# Editing a minibinder against a DUF11 domain-containing protein

The target is a DUF11 domain-containing protein from Ponticaulis sp.

Target sequence: MVSAVVFGLMSLPAFAEGLLVEQRAEVAVSVEMETGETVEELRPAELVRPGETVVFTVHFENQMAEAAENIVLEMPVPEEMVFVQGSADYEGVNTLYSVGDGVFHSWSDLIIEDETGSRSAGADDVRAIKWVFTDAVPANTVDEISFRAVLK

Starting binder: QNRENTIGLYTGLYQAPEDDPDIKRPVFVQYAYEDDDGDLIYYVKDALGNYYDVYASDVLIFPLN

Here is the predicted structure of the unmutated complex.
Amino acid sequence: MVSAVVFGLMSLPAFAEGLLVEQRAEVAVSVEMETGETVEELRPAELVRPGETVVFTVHFENQMAEAAENIVLEMPVPEEMVFVQGSADYEGVNTLYSVGDGVFHSWSDLIIEDETGSRSAGADDVRAIKWVFTDAVPANTVDEISFRAVLK
Amino acid sequence: QNRENTIGLYTGLYQAPEDDPDIKRPVFVQYAYEDDDGDLIYYVKDALGNYYDVYASDVLIFPLN
Repeated sequence: MVSAVVFGLMSLPAFAEGLLVEQRAEVAVSVEMETGETVEELRPAELVRPGETVVFTVHFENQMAEAAENIVLEMPVPEEMVFVQGSADYEGVNTLYSVGDGVFHSWSDLIIEDETGSRSAGADDVRAIKWVFTDAVPANTVDEISFRAVLK
Repeated sequence: QNRENTIGLYTGLYQAPEDDPDIKRPVFVQYAYEDDDGDLIYYVKDALGNYYDVYASDVLIFPLN
């Protein structure tokens, strides 16, 4: 059984042996087609301006000859950005969220507590995302998982 | 230090001054070290896949525990 918690870009030998992880950031731009329709195009996020949406993607590859079980991927959400609700949901993955206190909850259980009481957290309160894979990742799988956030 | 941050928003002067402080450059921190002057440096990968060193003070990061 191979378990991995991956945070950021990493050297493969120091964590889940045989699991390659690579990150990228792309800005979503609207492009008008000749028909007048607009479509979304992803471009490398070299520069990001307020109001633009960035897609943060984790590319992963199980390079082992056997399935990888108990895979957990984690990504921070910079406080300068607003998470796009629903953008981190995937089949076969339990997606959990933190408001920056190191504790992860489902979306519906995510709470902000302060001196005046508690309230349900919103997208602007998300500071980290954790993907807990419910199924093993088969040998030689190459796949991606992502979330979106808007620069304030 | 080496495992603290994975995503940062670089605000420094990479090639030429950027005079719009609202523009951010997503970077992926690979590791950190101190230079000869004792300054904390991040080795980062940018959105084009280029790797280089930046002062950690120029990178906006929300640290994870």

All structures and outcomes described here are computed predictions, not experimental measurements.

## Trial 1: lysine 24 to leucine

With leucine at position 24, the design is a better predicted binder than the start. Like lysine, this loop residue touches target Leu151 and forms a backbone hydrogen bond with target Val48. The pose shifts, however: binder Ile7 leaves target Phe56, Met75 and Pro76 to meet Leu73 and pair backbones with Val72, which binder Thr6 also touches. The gain may come from this repositioned first strand. The variant becomes the template, the best design so far, on which further edits are made and judged.

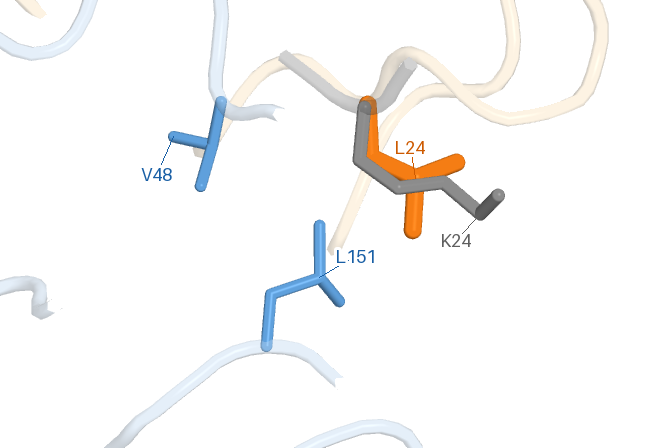
Lysine 24 to leucine beside target Val48 and Leu151, with the old side chain gray, the new one orange and target residues blue. The close-ups each come from a single predicted structure, whose polar contacts are dashed; some don't hold up in repeat predictions, and the text doesn't count them.

## Trial 2: phenylalanine 28 to tyrosine, alanine 47 to threonine

These two edits give a far poorer predicted binder and are dropped. In the template, Phe28 on the third strand lies across target Gln23, Arg24 and Ala25, while binder Ala47 meets target Ala45. The variant cannot be placed reliably. Both edits add bulk and a hydroxyl, which a close fit may not accommodate, but their effects cannot be separated.

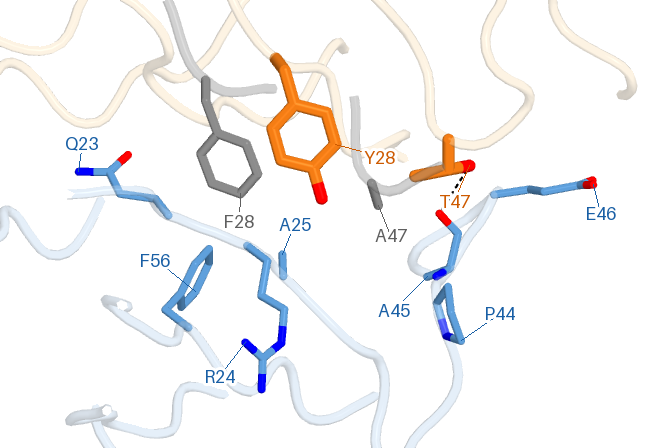
Phenylalanine 28 to tyrosine and alanine 47 to threonine, with target Gln23, Arg24, Ala25 and Ala45.

## Trial 3: isoleucine 23 to valine, phenylalanine 62 to asparagine

The design carrying Val23 and Asn62 is a better predicted binder and becomes the template. Valine keeps isoleucine's contacts with target Leu47 and Arg49. At loop position 62, a ring resting against target Arg127 gives way to an amide that hydrogen-bonds to the backbone of target Val77 and Arg127. These bonds are a plausible source of the gain, though this trial alone cannot divide the credit.

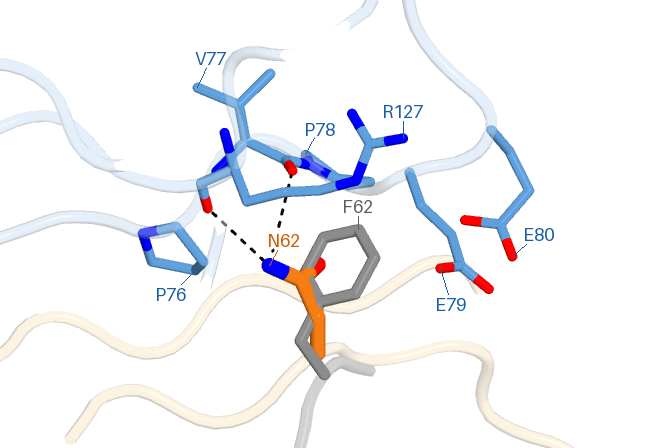
Phenylalanine 62 to asparagine, with target Val77, Pro78, Glu79 and Arg127.

## Trial 4: phenylalanine 28 to tryptophan, leucine 64 to tyrosine

Introducing Trp28 and Tyr64 makes a poorer predicted binder, so the template stands. Tryptophan retains the contacts with target Gln23, Arg24 and Ala25 and also reaches Ser11. Tyrosine stays against target Glu74 but trades leucine's contacts with Met75 and Pro76 for Ala128, and binder Asn65 loses target Gly102. Giving up nonpolar partners could be costly, as could fitting in the larger ring at position 28.

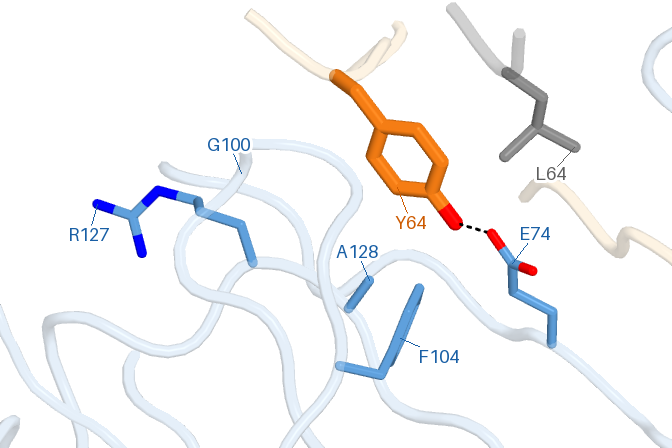
Leucine 64 to tyrosine near target Glu74 and Ala128, with the old binder laid onto the new pose.

## Trial 5: proline 26 to lysine

Lysine at position 26 yields a far poorer predicted binder and is not kept. The template's Pro26, on the third strand, nestles among target Ala25, Ala45 and Val48, whereas the variant has no dependable pose. A compact ring suits these small nonpolar residues, and a long, charged side chain probably finds neither room nor a polar partner there.

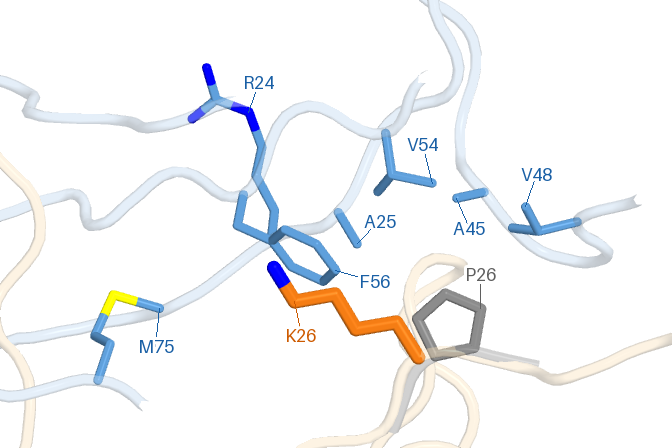
Proline 26 to lysine near target Ala25, Ala45 and Val48, with the variant laid onto the earlier pose.

## Trial 6: glycine 8 to lysine

A better predicted binder results from lysine at position 8, and it becomes the template. Glycine on the first strand only grazes target Glu74, while lysine lies against it. Opposite charges may help, as may replacing flexible glycine within a strand. Elsewhere, binder Thr11 gains target Pro76, and binder Asn62 gains target Pro78 and a hydrogen bond to the Glu79 backbone. Binder Leu64 loses its contact with target Glu74.

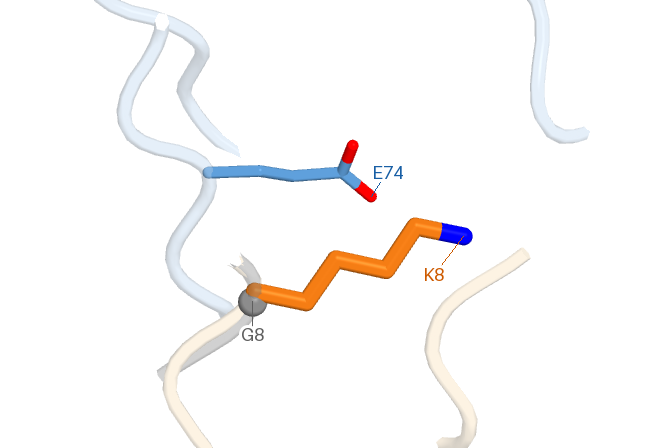
Glycine 8 to lysine beside target Glu74.

## Trial 7: glutamine 1 to methionine, phenylalanine 28 to lysine

The variant with Met1 and Lys28 is a far poorer predicted binder and is discarded. Position 1 has no lasting target contact in either form. Lysine only brushes target Ser11 and Gln23, where phenylalanine covers Gln23, Arg24 and Ala25, and binder Leu9 and Thr11 lose target Gln23 and Pro76, respectively. Removal of the flat aromatic surface is the likelier cause, although it is not tested alone.

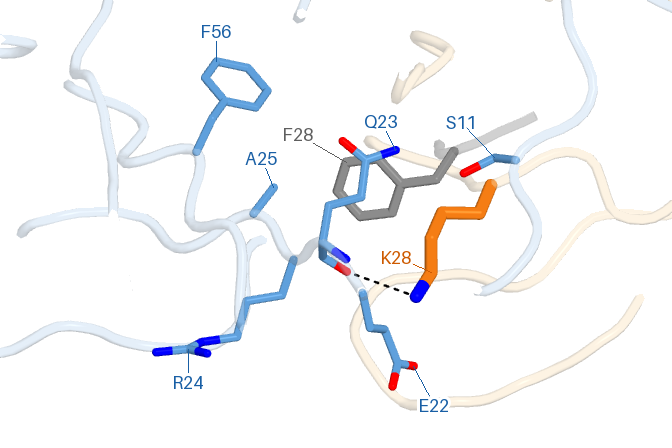
Phenylalanine 28 to lysine, with target Ser11, Gln23, Arg24 and Ala25.

## Trial 8: glycine 49 to methionine

With methionine at position 49, the design is a comparable predicted binder, and the template is unchanged. Glycine on the fifth strand makes no consistent target contact, and methionine merely skims target Glu22, Gln23 and Arg24. Such a light touch on polar residues probably buries little. Binder Asn5 also gains a hydrogen bond to the backbone of target Glu69, without evident benefit.

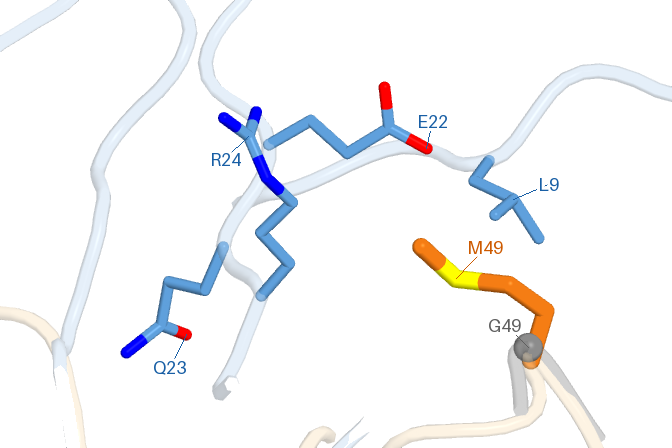
Glycine 49 to methionine near target Glu22, Gln23 and Arg24.

## Trial 9: threonine 6 to leucine, leucine 24 to lysine

Together, Leu6 and Lys24 make neither a better nor a poorer predicted binder, and they are not adopted. Binder position 6 still touches target Val72, and position 24 keeps its backbone bond with target Val48 and its contact with Leu151. Backbone pairing is available to either side chain, which may explain the tolerance. Leucine 24 thus seems dispensable in this setting despite the earlier gain, unless Leu6 offsets its loss.

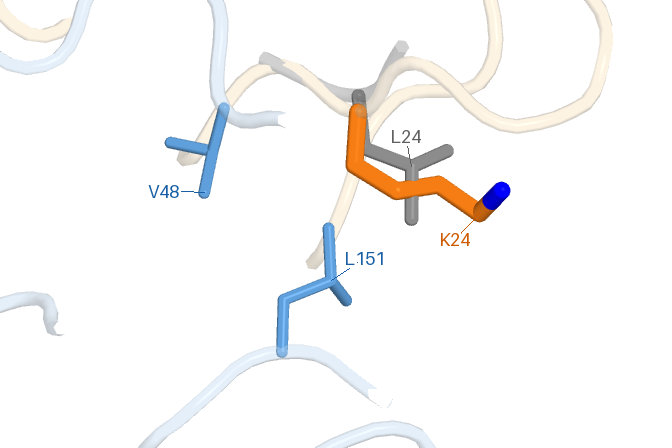
Leucine 24 to lysine beside target Val48 and Leu151.

## Trial 10: asparagine 62 to phenylalanine

Restoring phenylalanine at position 62 produces a poorer predicted binder, so asparagine stays. The hydrogen bonds to the backbone of target Val77 and Glu79 disappear, along with the Pro78 contact, and the ring settles against target Gly100 and Arg127. Binder Asn65 also loses target Gly102. This single edit isolates asparagine's advantage and suggests that the target loop is better served by hydrogen bonding than by nonpolar bulk.

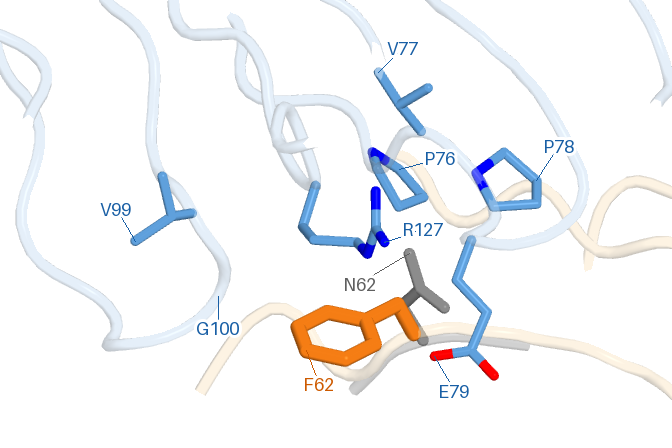
Asparagine 62 to phenylalanine, with target Val77, Glu79, Gly100 and Arg127.

## Trial 11: asparagine 2 to serine

Serine at position 2 leaves a similar predicted binder and is not carried forward. The template's Asn2 has only a glancing contact with target Asn70, and serine has none that persists. This end of the binder appears to contribute little.

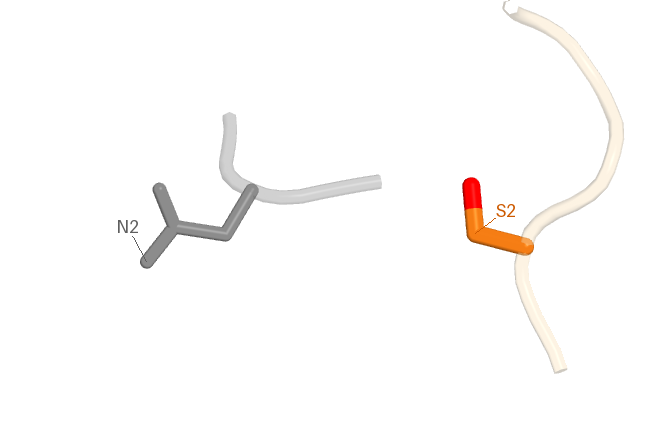
Asparagine 2 to serine, with the old binder laid onto the new pose and no target residue near enough to draw.

## Trial 12: leucine 24 to tyrosine, proline 26 to phenylalanine

A far poorer predicted binder comes from combining Tyr24 and Phe26, and the template keeps its own residues. There, Leu24 meets target Val48 and Leu151, and binder Pro26 sits among target Ala25, Ala45 and Val48. No trustworthy pose emerges for the variant. Crowding at position 26 would agree with the lysine result, but tyrosine may share the blame.

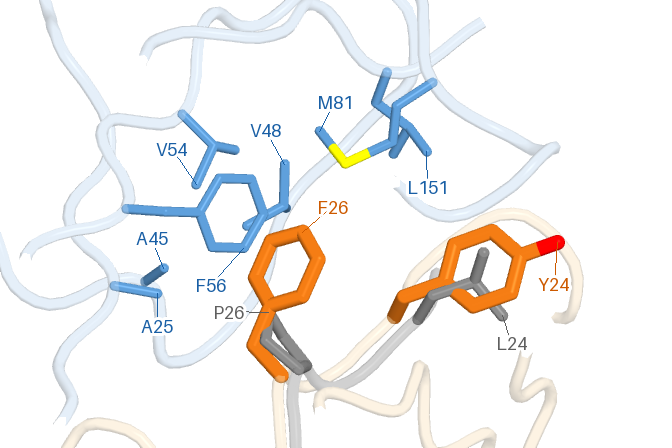
Leucine 24 to tyrosine and proline 26 to phenylalanine, with target Ala25, Ala45, Val48 and Leu151.

## Trial 13: asparagine 2 to alanine

As a predicted binder, the Ala2 variant is about level with the template, which is retained. The faint contact with target Asn70 vanishes, as it does with serine. Among other shifts, binder Leu64 gains target Glu74 and Met75, while binder Asn62 loses its bond to target Glu79. Position 2 again seems not to need its amide.

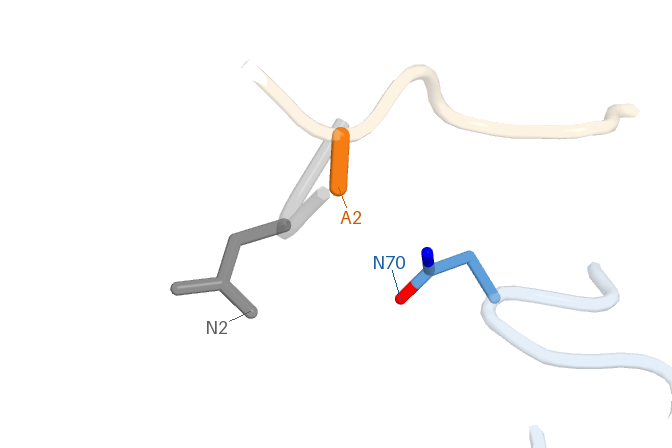
Asparagine 2 to alanine near target Asn70.

## Trial 14: aspartate 22 to tyrosine

Tyrosine at position 22 gives a roughly equivalent predicted binder, and aspartate is kept. Both loop residues rest against target Pro50, and a new contact between binder Tyr31 and target Met10 brings no clear advantage. Aromatic rings often stack well on proline, but this site appears indifferent to the exchange.

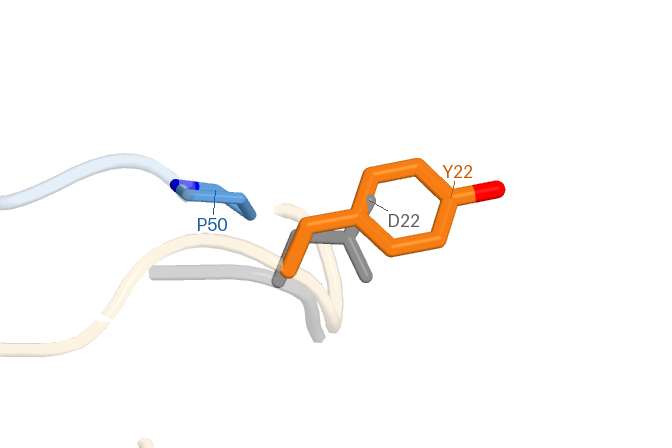
Aspartate 22 to tyrosine beside target Pro50.

## Trial 15: phenylalanine 28 to proline, tyrosine 51 to valine

With Pro28 and Val51, the design is a poorer predicted binder and is set aside. Proline touches target Gln23 but loses Arg24 and Ala25. It also lacks the backbone amide hydrogen used in strand pairing, so it may disturb the binder's sheet. Position 51, on the fifth strand, has no stable target contact either way, though an effect on the fold cannot be excluded.

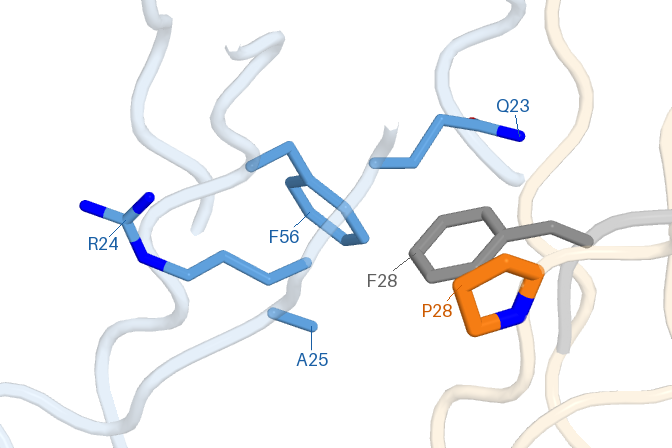
Phenylalanine 28 to proline, with target Gln23, Arg24, Ala25 and Phe56.

## Trial 16: lysine 8 to glutamine, arginine 25 to glutamate

The pair Gln8 and Glu25 makes a far poorer predicted binder, and neither is kept. Glutamine still meets target Glu74, but without a complementary charge. On the third strand, arginine's contact with target Leu47 is replaced by glutamate's with target Glu46, bringing two acidic residues together. Lost attraction and added repulsion are both reasonable explanations, and their shares are unknown.

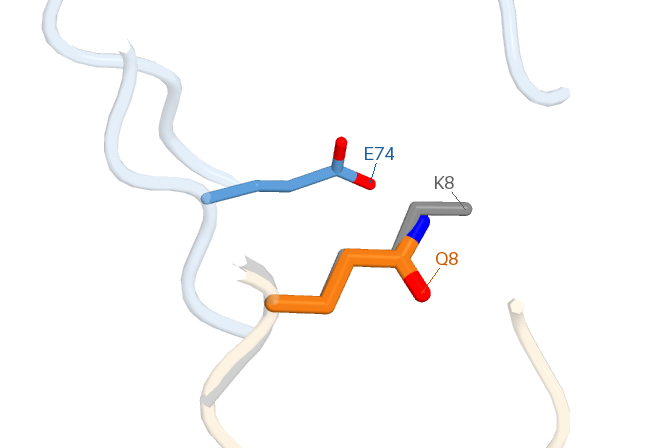
Lysine 8 to glutamine beside target Glu74.

## Trial 17: aspartate 19 to lysine, alanine 47 to valine

Combining Lys19 with Val47 results in a poorer predicted binder, leaving the template as it is. Binder position 19 loses a marginal contact with target Leu47. Valine reaches target Ala25, Pro44 and Glu46 as well as Ala45, but binder Leu48 loses target Pro44, binder Thr11 loses target Pro76, and binder Asn62 loses its bond to target Glu79. The branched side chain may nudge the interface out of place, though the charge reversal at position 19 could also matter.

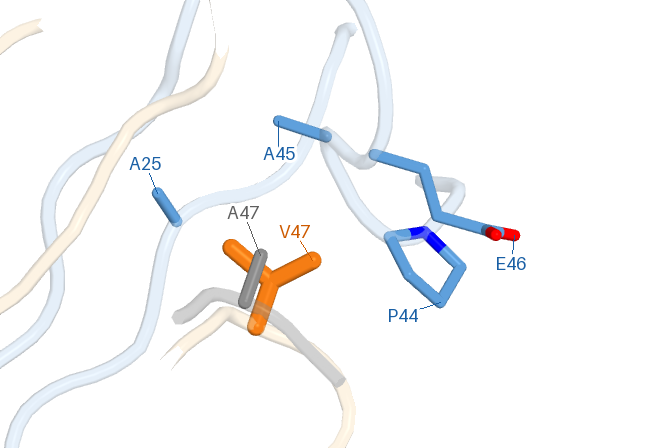
Alanine 47 to valine among target Ala25, Pro44, Ala45 and Glu46.

## Trial 18: leucine 60 to phenylalanine

Phenylalanine at position 60 makes much the same predicted binder and is not adopted. Either loop residue leans on target Glu80, and a larger nonpolar group probably has little more to gain from this charged neighbor. The bond from binder Asn5 to the backbone of target Glu69 appears again, still without a clear effect.

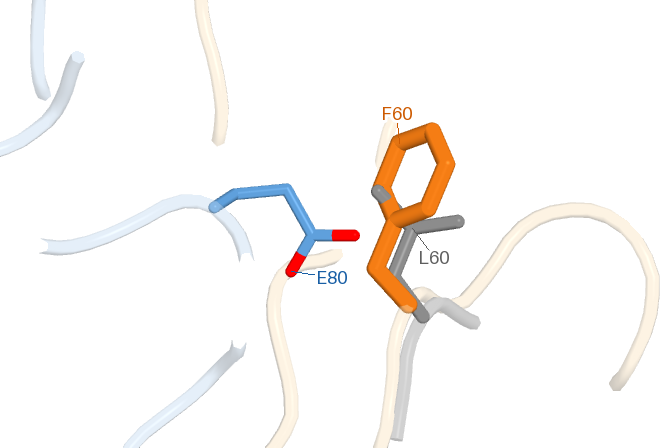
Leucine 60 to phenylalanine beside target Glu80.

## The final design

The best design is the template from trial 6, a far better predicted binder than the start, with a confidently modelled interface. It carries glycine 8 to lysine, isoleucine 23 to valine, lysine 24 to leucine and phenylalanine 62 to asparagine.

Final sequence: QNRENTIKLYTGLYQAPEDDPDVLRPVFVQYAYEDDDGDLIYYVKDALGNYYDVYASDVLINPLN

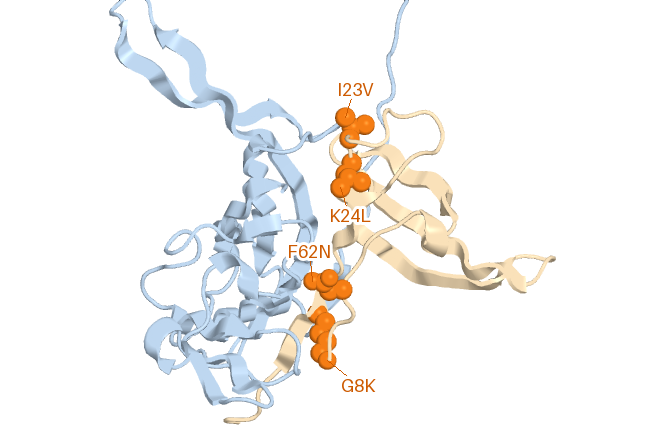
The final complex, with the target pale blue, the binder pale orange and side chains that differ from the start as orange spheres.

## What this target wants from a binder

The predictions favor a first strand that pairs with the target's backbone, through binder Asn5, Ile7 and Leu9 along target Asn70, Val72 and Glu74. Nonpolar side chains accompany this pairing: binder Ile7 meets target Leu73, and binder Leu9 reaches target Val21, Val58 and Met75. Lysine is favored over glycine at binder position 8, beside target Glu74.

On the third strand, they favor compact Pro26 among target Ala25, Ala45 and Val48, and binder Phe28 across target Gln23 to Ala25. Every variant replacing either is a poorer predicted binder, although Phe28 is only ever changed alongside another residue. Binder position 24 adds a backbone bond to target Val48. At binder position 62, the preference is for asparagine, which can hydrogen-bond to the backbone of target Val77 and Glu79.

The predictions argue against long or bulky residues at binder position 26 and phenylalanine at 62. Paired edits also caution against enlarging binder Ala47 or placing an acid at binder position 25, near target Glu46. The edits tried at binder positions 2, 22, 49 and 60 make little difference to predicted binding.